# Fitting a minibinder to an AB hydrolase-1 domain

How do you cover a greasy helix face while satisfying the polar backbone of a neighbouring strand? That is the problem posed by our target, an AB hydrolase-1 domain-containing protein from leotiomyceta. Our 63-residue binder meets it with two helices and a short strand. Every structure and binding effect here is computed rather than measured.

Target sequence: MATLQTVQTQFASVDGVNVAYRRFGKQNTFPLLYVNHLRGSIDVLDPLLFNIIAKIREVILYDSFGIGHSEGAVPDSTIAMASIATKLLAAVGVSKVDVIGFSMGGRVAQILAWDYPQLVHNPPLETA

Starting binder: MSEEQFKKLEEALEEYLERVPPEDIPGVAALEGDPNNSRDMIIAYIQYLKSTDPVMRELMDKL

Computed backbone of the complex, before any changes:
């Protein structure tokens, strides 16, 4: 059974930037996307939570621009980081996700839900 | 917390994920804590689920 530590790192081109990601877990619905905190990379994440989740659903993790094994430069806003996430998902053929993020990654997750509601399953309620 | 207490939290999360269909799990989780610490990550996710889903609250009440 693949785990965060055993699955091979893959790469996708996002606006001409090579982005590292890992995708593993039981395919039975749309995947769960993890959005890391600022300057966090896949290689330094503790794998336990993601290995638990992967037992019942597919998980996608990625290194954002300028982080870990990804090319490019660190984006200058969380809006830009959310846009990159949407383009990564499109590049790997994913049109719907749940999303988890820590700290700054949590803010990116909220922006994804707010600005890209068709991409995010069960987004937060929008203001009237 | 002890290793035994944490193992019970881990098992509760596994039971939640097996019991609740993915389409019923809260779709957006913005978490706080230390993302490089497995205990902090799992605790933060459980607390988020507990605040949004009575199934997780029920499982935690049994601990």
């Amino acid at each position: 059974m693949a785990t965060l530590q055993t699955v091979q790192t893959q790469f996708a081109s996002v606006d001409g930037v090579n982005v590292a990601y890992r995708r593993f877990g039981k395919q039975n619905t749309f995947p769960l996307l993890y959005v890391n905190h600022l300057r966090g990379s896949i290689d330094v994440l503790d794998p336990l939570l993601f290995n638990i989740i992967a037992k019942i659903r597919e998980v996608i993790l990625y290194d954002s621009f300028g982080i870990g094994h990804s090319e490019g430069a660190v984006p200058d806003s969380t809006i830009a980081m959310a846009s990159i996430a949407t383009k990564l998902l499109a590049a790997v053929g994913v049109s719907k996700v749940d999303v988890i993020g820590f700290s700054m990654g949590g803010r990116v997750a909220q922006i994804l839900a707010w600005d890209y509601p068709q991409l995010v399953h069960n987004p937060p309620l929008e203001t009237a | 917390m002890s290793e035994e207490q944490f193992k019970k939290l881990e098992e509760a999360l596994e039971e939640y994920l097996e019991r609740v269909p993915p389409e019923d799990i809260p779709g957006v989780a913005a978490l706080e804590g230390d993302p490089n610490n497995s205990r902090d990550m799992i605790i933060a996710y459980i607390q988020y689920l507990k605040s949004t889903d009575p199934v997780m609250r029920e499982l935690m009440d049994k601990l």

We compare each mutant with the baseline, the best design so far. Residues are the binder's unless marked as the target's.

## Glu10Gln, Ile25Val and Ser38Tyr

Problem: Glu10 grazes target Leu48 and Ile52, Ile25 grazes target Asp98 and His121, and Ser38 rests on target Asp46 and Leu48. Which way do these mutations move affinity?

Solution: Upward, in the prediction, and all three enter the baseline. Gln10 packs more closely, while Val25 and Tyr38 keep the same neighbours. Tyrosine may cover target Leu48 better, but no mutation earns separate credit.

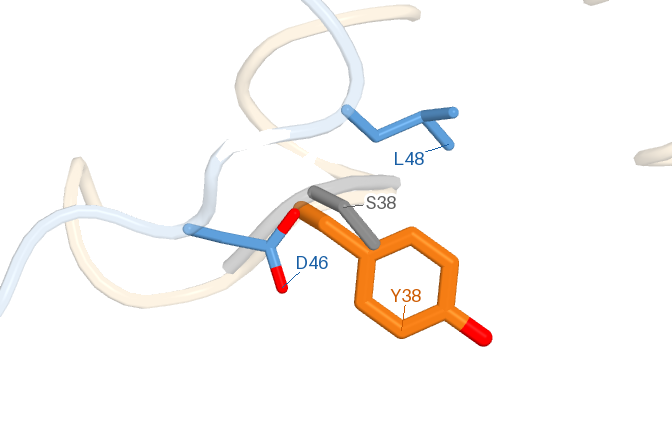
Ser38Tyr beside target Asp46 and Leu48, with the old side chain gray, the new orange and target residues blue. The close-ups each come from a single predicted structure, whose polar contacts are dashed; a bond that most other predictions lack is treated as absent in the text.

## Gly27Trp

Problem: Gly27, just before the binder's strand, makes a backbone hydrogen bond with target Val99. How is binding affected by tryptophan?

Solution: Very negatively, as modelled. Trp27 reaches target Leu32, Ile53, Arg57 and Asp98, but the backbone bond disappears, as does Glu23's bond to target His121. Its bulk probably displaces the loop.

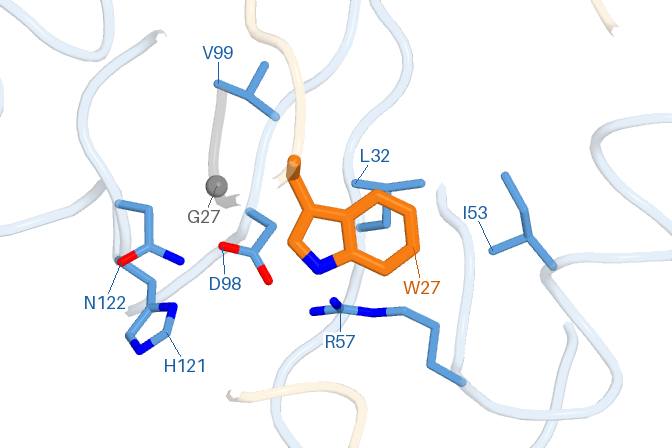
Gly27Trp among target Leu32, Ile53, Asp98 and Val99.

## Gln10Glu, Glu14Arg and Gly27Trp

Problem: Gln10 touches target Leu48 and Ile52, Glu14 touches that same isoleucine, and Gly27 bonds to target Val99. Would you expect these mutations to loosen the hold?

Solution: Yes, the predicted hold loosens greatly. Glu10 keeps its contacts, Arg14 approaches the like-charged target Lys55, and both Trp27 and Ala29 lose backbone bonds to target Val99. Tryptophan alone could account for a large loss.

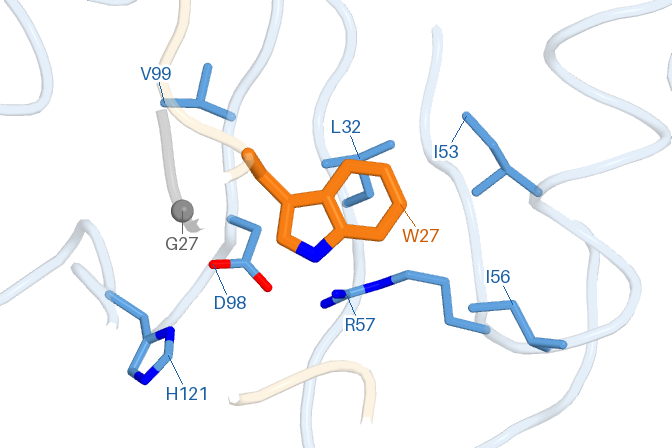
Gly27Trp with target Leu32, Ile53, Arg57 and Asp98.

## Leu13Ile, Leu31Met and Tyr45Gln

Problem: Leu13 meets target Ile52, strand residue Leu31 covers target Ile100 and Phe102, and Tyr45 meets target Ile100. Where does affinity go?

Solution: Far downward, by prediction, with no reliable bound arrangement. Disturbing three hydrophobic contacts together may be too much.

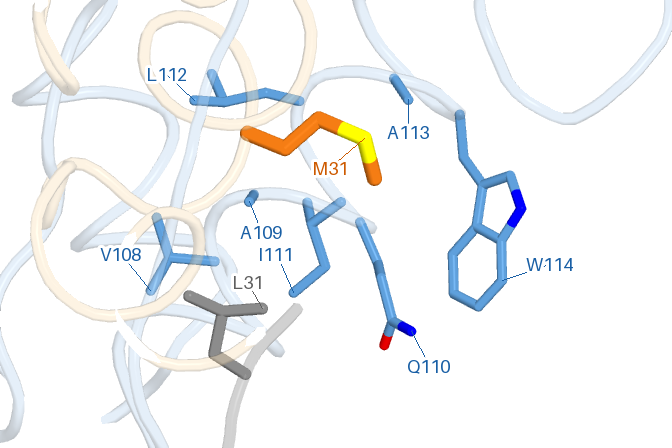
Leu31Met overlaid on the earlier pose, with target Val108 through Trp114.

## Leu17Lys

Problem: Leu17, in the first helix, lies against target Ile53 and Ile56. What does lysine do to binding?

Solution: Predicted binding suffers badly, and the binder cannot be confidently placed. Burying a charge against two isoleucines is probably costly.

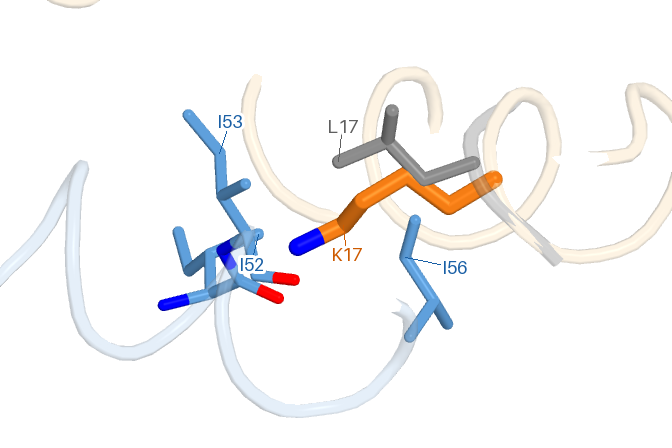
Leu17Lys overlaid on the earlier pose, near target Ile52, Ile53 and Ile56.

## Glu14Asp, Glu23Lys and Ile42Val

Problem: Glu14 touches target Ile52, Glu23 bonds to target His121, and Ile42 covers target Leu48 and Leu49. Should the grip slacken?

Solution: Yes, the modelled grip slackens. Lys23 and Val42 keep those partners, while Asp14 only brushes target Ile52 and Lys55. The two shortened side chains may pack less snugly.

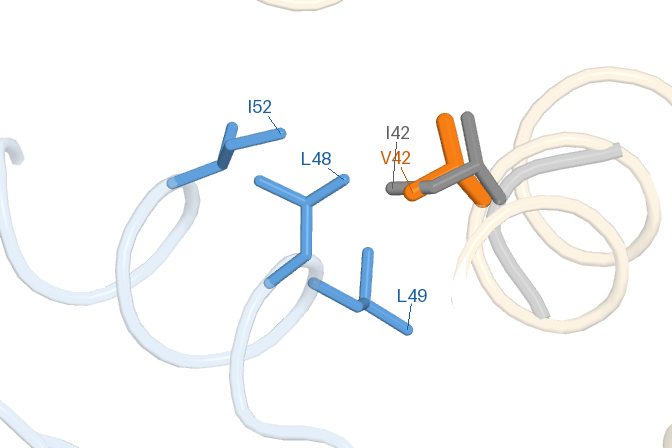
Ile42Val facing target Leu48, Leu49 and Ile52.

## Glu23Ile

Problem: Loop residue Glu23 has a backbone hydrogen bond to target His121. Which direction does affinity take with isoleucine?

Solution: Neither; computed affinity stays about level, and the baseline keeps glutamate. Ile23 retains the bond and adds contact with target Phe30, suggesting that backbone matters more than side chain here.

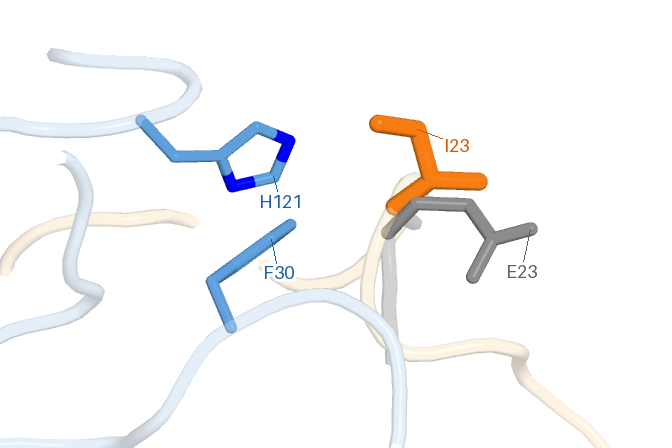
Glu23Ile near target Phe30 and His121.

## Glu23Arg, Val25Ile and Tyr45Leu

Problem: Glu23 bonds to target His121, Val25 skims target Asp98 and His121, and Tyr45 meets target Ile100. How does binding respond?

Solution: Negatively, in the model. Those contacts persist, and Ile25 also skims target Arg57 and Asn122, so the contacts leave this loss unexplained.

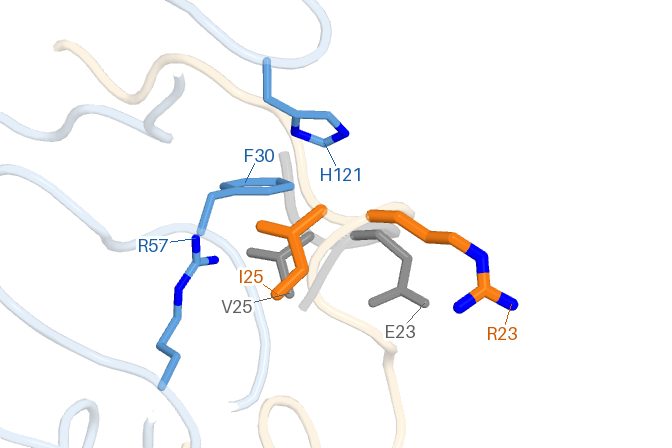
Glu23Arg and Val25Ile with target Phe30, Arg57 and His121.

## Asp34Trp

Problem: Asp34, in the loop after the strand, scarcely reaches target Phe102. Would you expect tryptophan to loosen the hold?

Solution: No, the predicted hold tightens, and Trp34 joins the baseline. It lies against target His37. Its broad ring plausibly adds enough packing to outweigh contacts lost by Gln10, Glu14 and Met41.

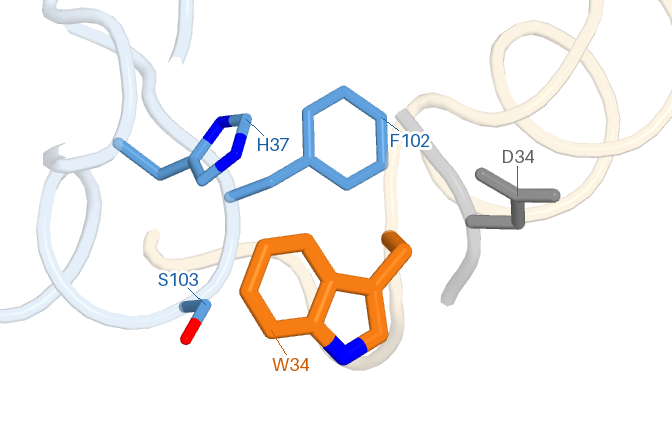
Asp34Trp beside target His37, Phe102 and Ser103.

## Gly27Trp alongside Trp34

Problem: In this baseline, Gly27 still pairs with target Val99. Which way does tryptophan move affinity now?

Solution: Sharply downward, as computed. Trp27 contacts target Leu32, Ile53 and their neighbours, but backbone bonds to target Val99 and His121 vanish. Extra packing apparently cannot replace them.

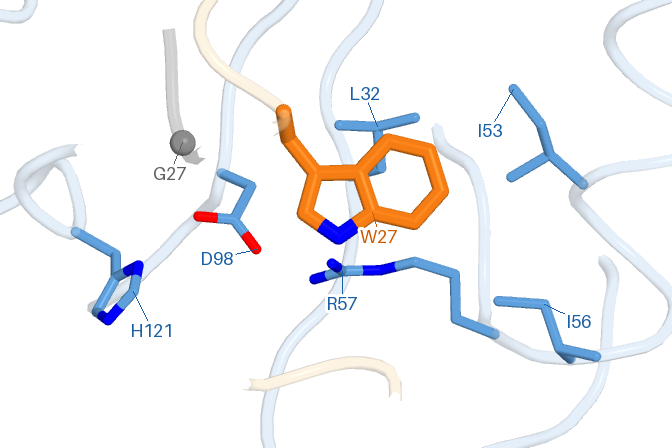
Gly27Trp among target Leu32, Ile53, Ile56 and Arg57.

## Ile42Phe, Ala44Lys and Tyr45Lys

Problem: In the second helix, Ile42 covers target Leu48 and Leu49, Ala44 meets target Phe102, and Tyr45 now meets target Leu49 and Ile53. How is binding affected?

Solution: Very negatively, by prediction, and no trustworthy complex emerges. Two lysines probably suit this oily surface poorly, and phenylalanine may crowd it.

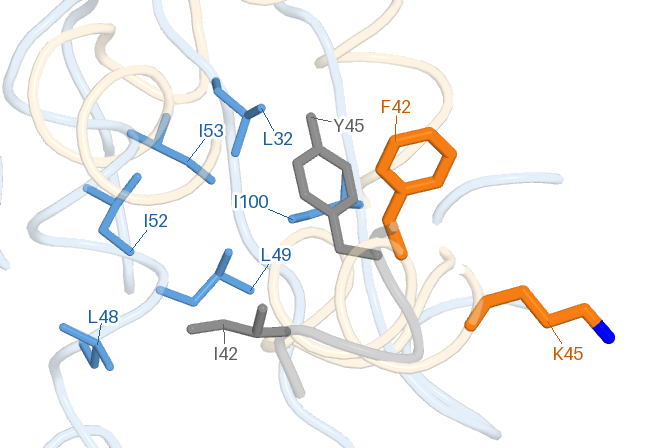
Tyr45Lys and Ile42Phe overlaid on the earlier pose, with target Leu48, Leu49 and Ile53.

## Glu14Leu, Gly33His and Tyr45Trp

Problem: Glu14 brushes target Ile52 and Lys55, loop residue Gly33 brushes target Phe102 and Ser103, and Tyr45 covers target Leu49 and Ile53. Will the hold weaken?

Solution: Yes, the predicted hold weakens greatly, leaving the binder's placement uncertain. Added bulk at position 33 or 45 might interfere, but we cannot separate the causes.

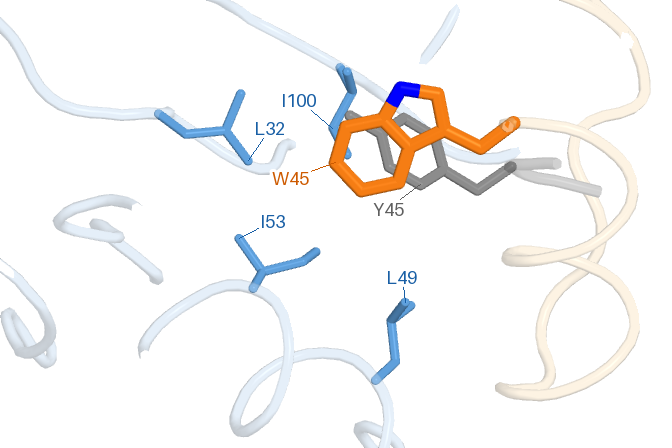
Tyr45Trp with target Leu32, Leu49, Ile53 and Ile100.

## Val28Phe

Problem: Strand residue Val28 nestles among target Val99, Ala109 and Ala113. Where does phenylalanine send affinity?

Solution: Far downward, in the model. Phe28 keeps those partners and adds target Gln110, while Leu31 loses its packing against target Gly101. The ring may be too large for the strand to seat well.

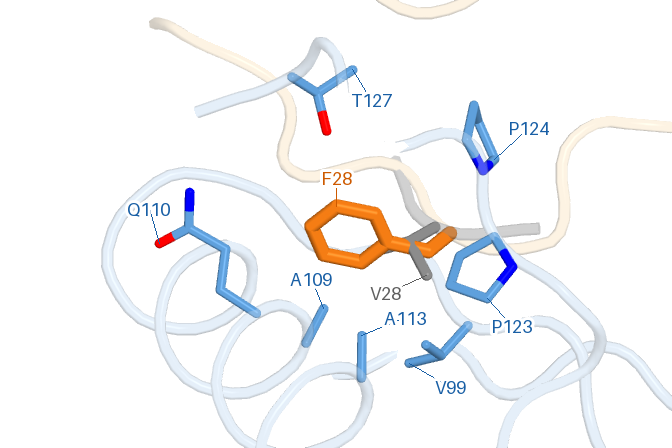
Val28Phe among target Val99, Ala109, Gln110 and Ala113.

## Glu23Asp, Glu32Gln and Met41Leu

Problem: Glu23 bonds to target His121, Glu32 grazes target Phe102, and helical Met41 lies against target Phe50 and Phe102. How does binding fare?

Solution: Much worse, as predicted. These contacts survive and Leu41 adds target Leu49, but Pro22, Val28 and Leu31 lose some packing. Branched leucine may shift the binder, though its effect is not isolated.

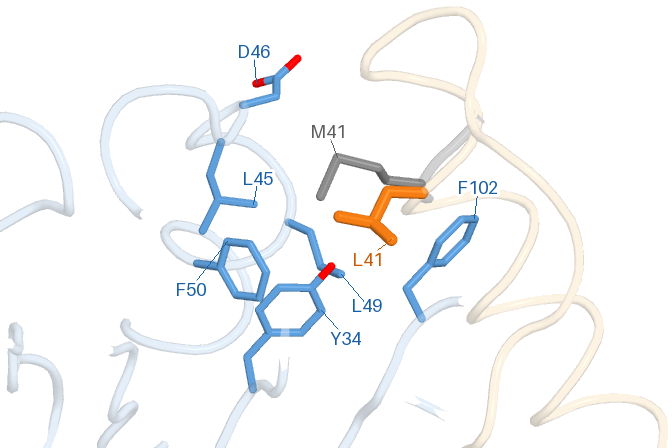
Met41Leu near target Leu49, Phe50 and Phe102.

## Glu14Arg

Problem: Glu14, in the first helix, lightly touches target Ile52 and Lys55. Would you expect arginine to loosen the grip?

Solution: Yes, the computed grip loosens greatly. Arg14 only grazes target Ile52, and packing shifts elsewhere. Repulsion from target Lys55 may contribute, but such light contacts hardly explain so large a loss.

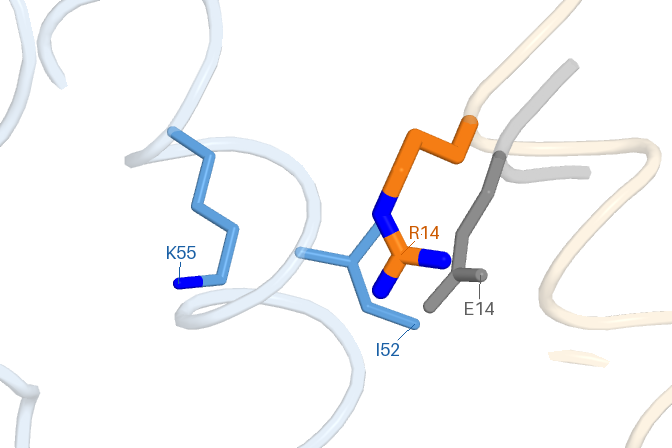
Glu14Arg beside target Ile52 and Lys55.

## Ala29Leu

Problem: Ala29 pairs with the backbone of target Val99 and Gly101 and touches target Ile100. Which way does leucine move affinity?

Solution: Steeply downward, by prediction. Leu29 keeps all those contacts, although Leu31 loses packing against target Gly101. Crowding is plausible, but the contacts do not establish it.

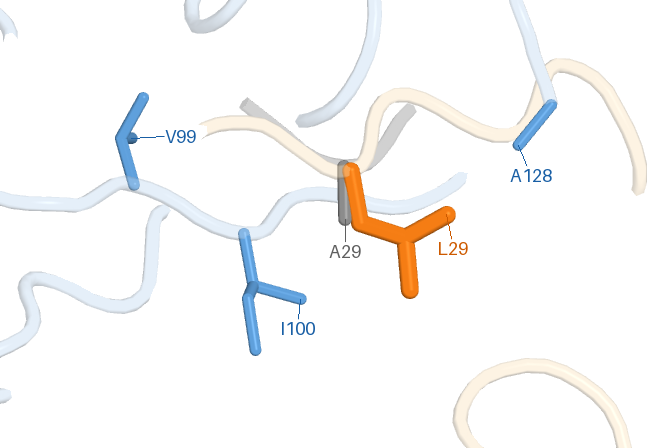
Ala29Leu with target Val99, Ile100 and Ala128.

## Val28Tyr, Ala29His and Pro35Trp

Problem: Val28 and Ala29 line the target's strand at Val99 and Ile100, while Pro35 meets target His37, Leu45 and Phe102. How is binding affected?

Solution: Very negatively, as modelled, with no dependable docking. This fits the earlier losses from enlarging positions 28 and 29, while Trp35's share remains unknown.

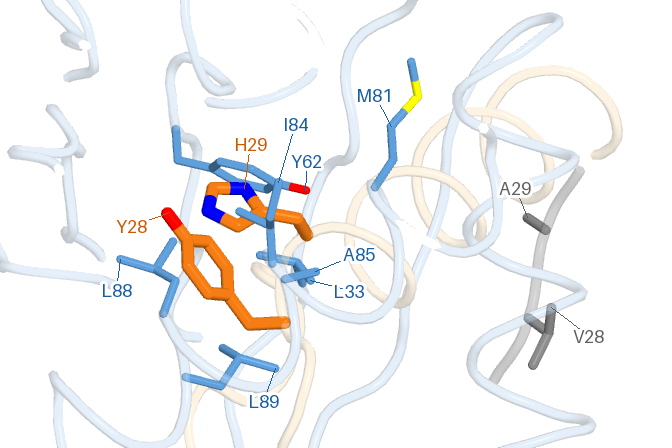
Val28Tyr and Ala29His overlaid on the earlier pose, with target Leu33, Tyr62, Ile84 and Leu88.

## What this target wants

The best design carries Glu10Gln, Ile25Val, Asp34Trp and Ser38Tyr. It has a confidently modelled interface and is predicted to bind far better than the starting binder.

Final binder: MSEEQFKKLQEALEEYLERVPPEDVPGVAALEGWPNNYRDMIIAYIQYLKSTDPVMRELMDKL

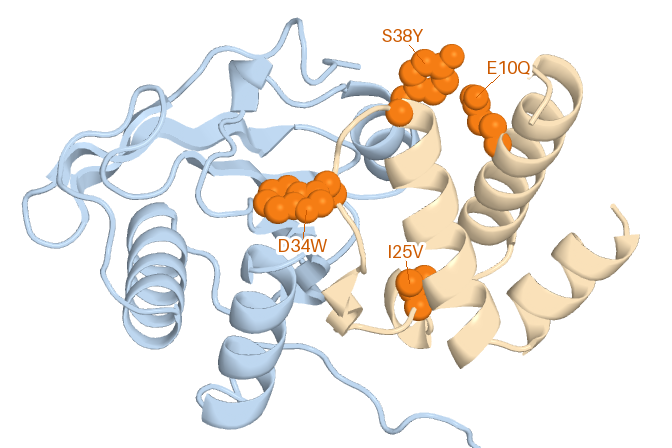
The final complex, with the target pale blue, the binder pale orange and mutated side chains as orange spheres.

The predictions favor backbone pairing from Gly27, Ala29 and Leu31 to target Val99, Gly101 and Ser103. They call for small residues at positions 27 to 29, where each enlargement tried is costly.

They also favor hydrophobic side chains at positions 13, 17, 41, 42, 44 and 45, covering the target's helix and its Phe102. Large rings find room at Trp34, against target His37, and at Tyr38, although the latter's benefit appears only together with Gln10 and Val25.

Finally, the predictions argue against positive charge at positions 14 and 17, and against trading backbone hydrogen bonds for extra side-chain contact.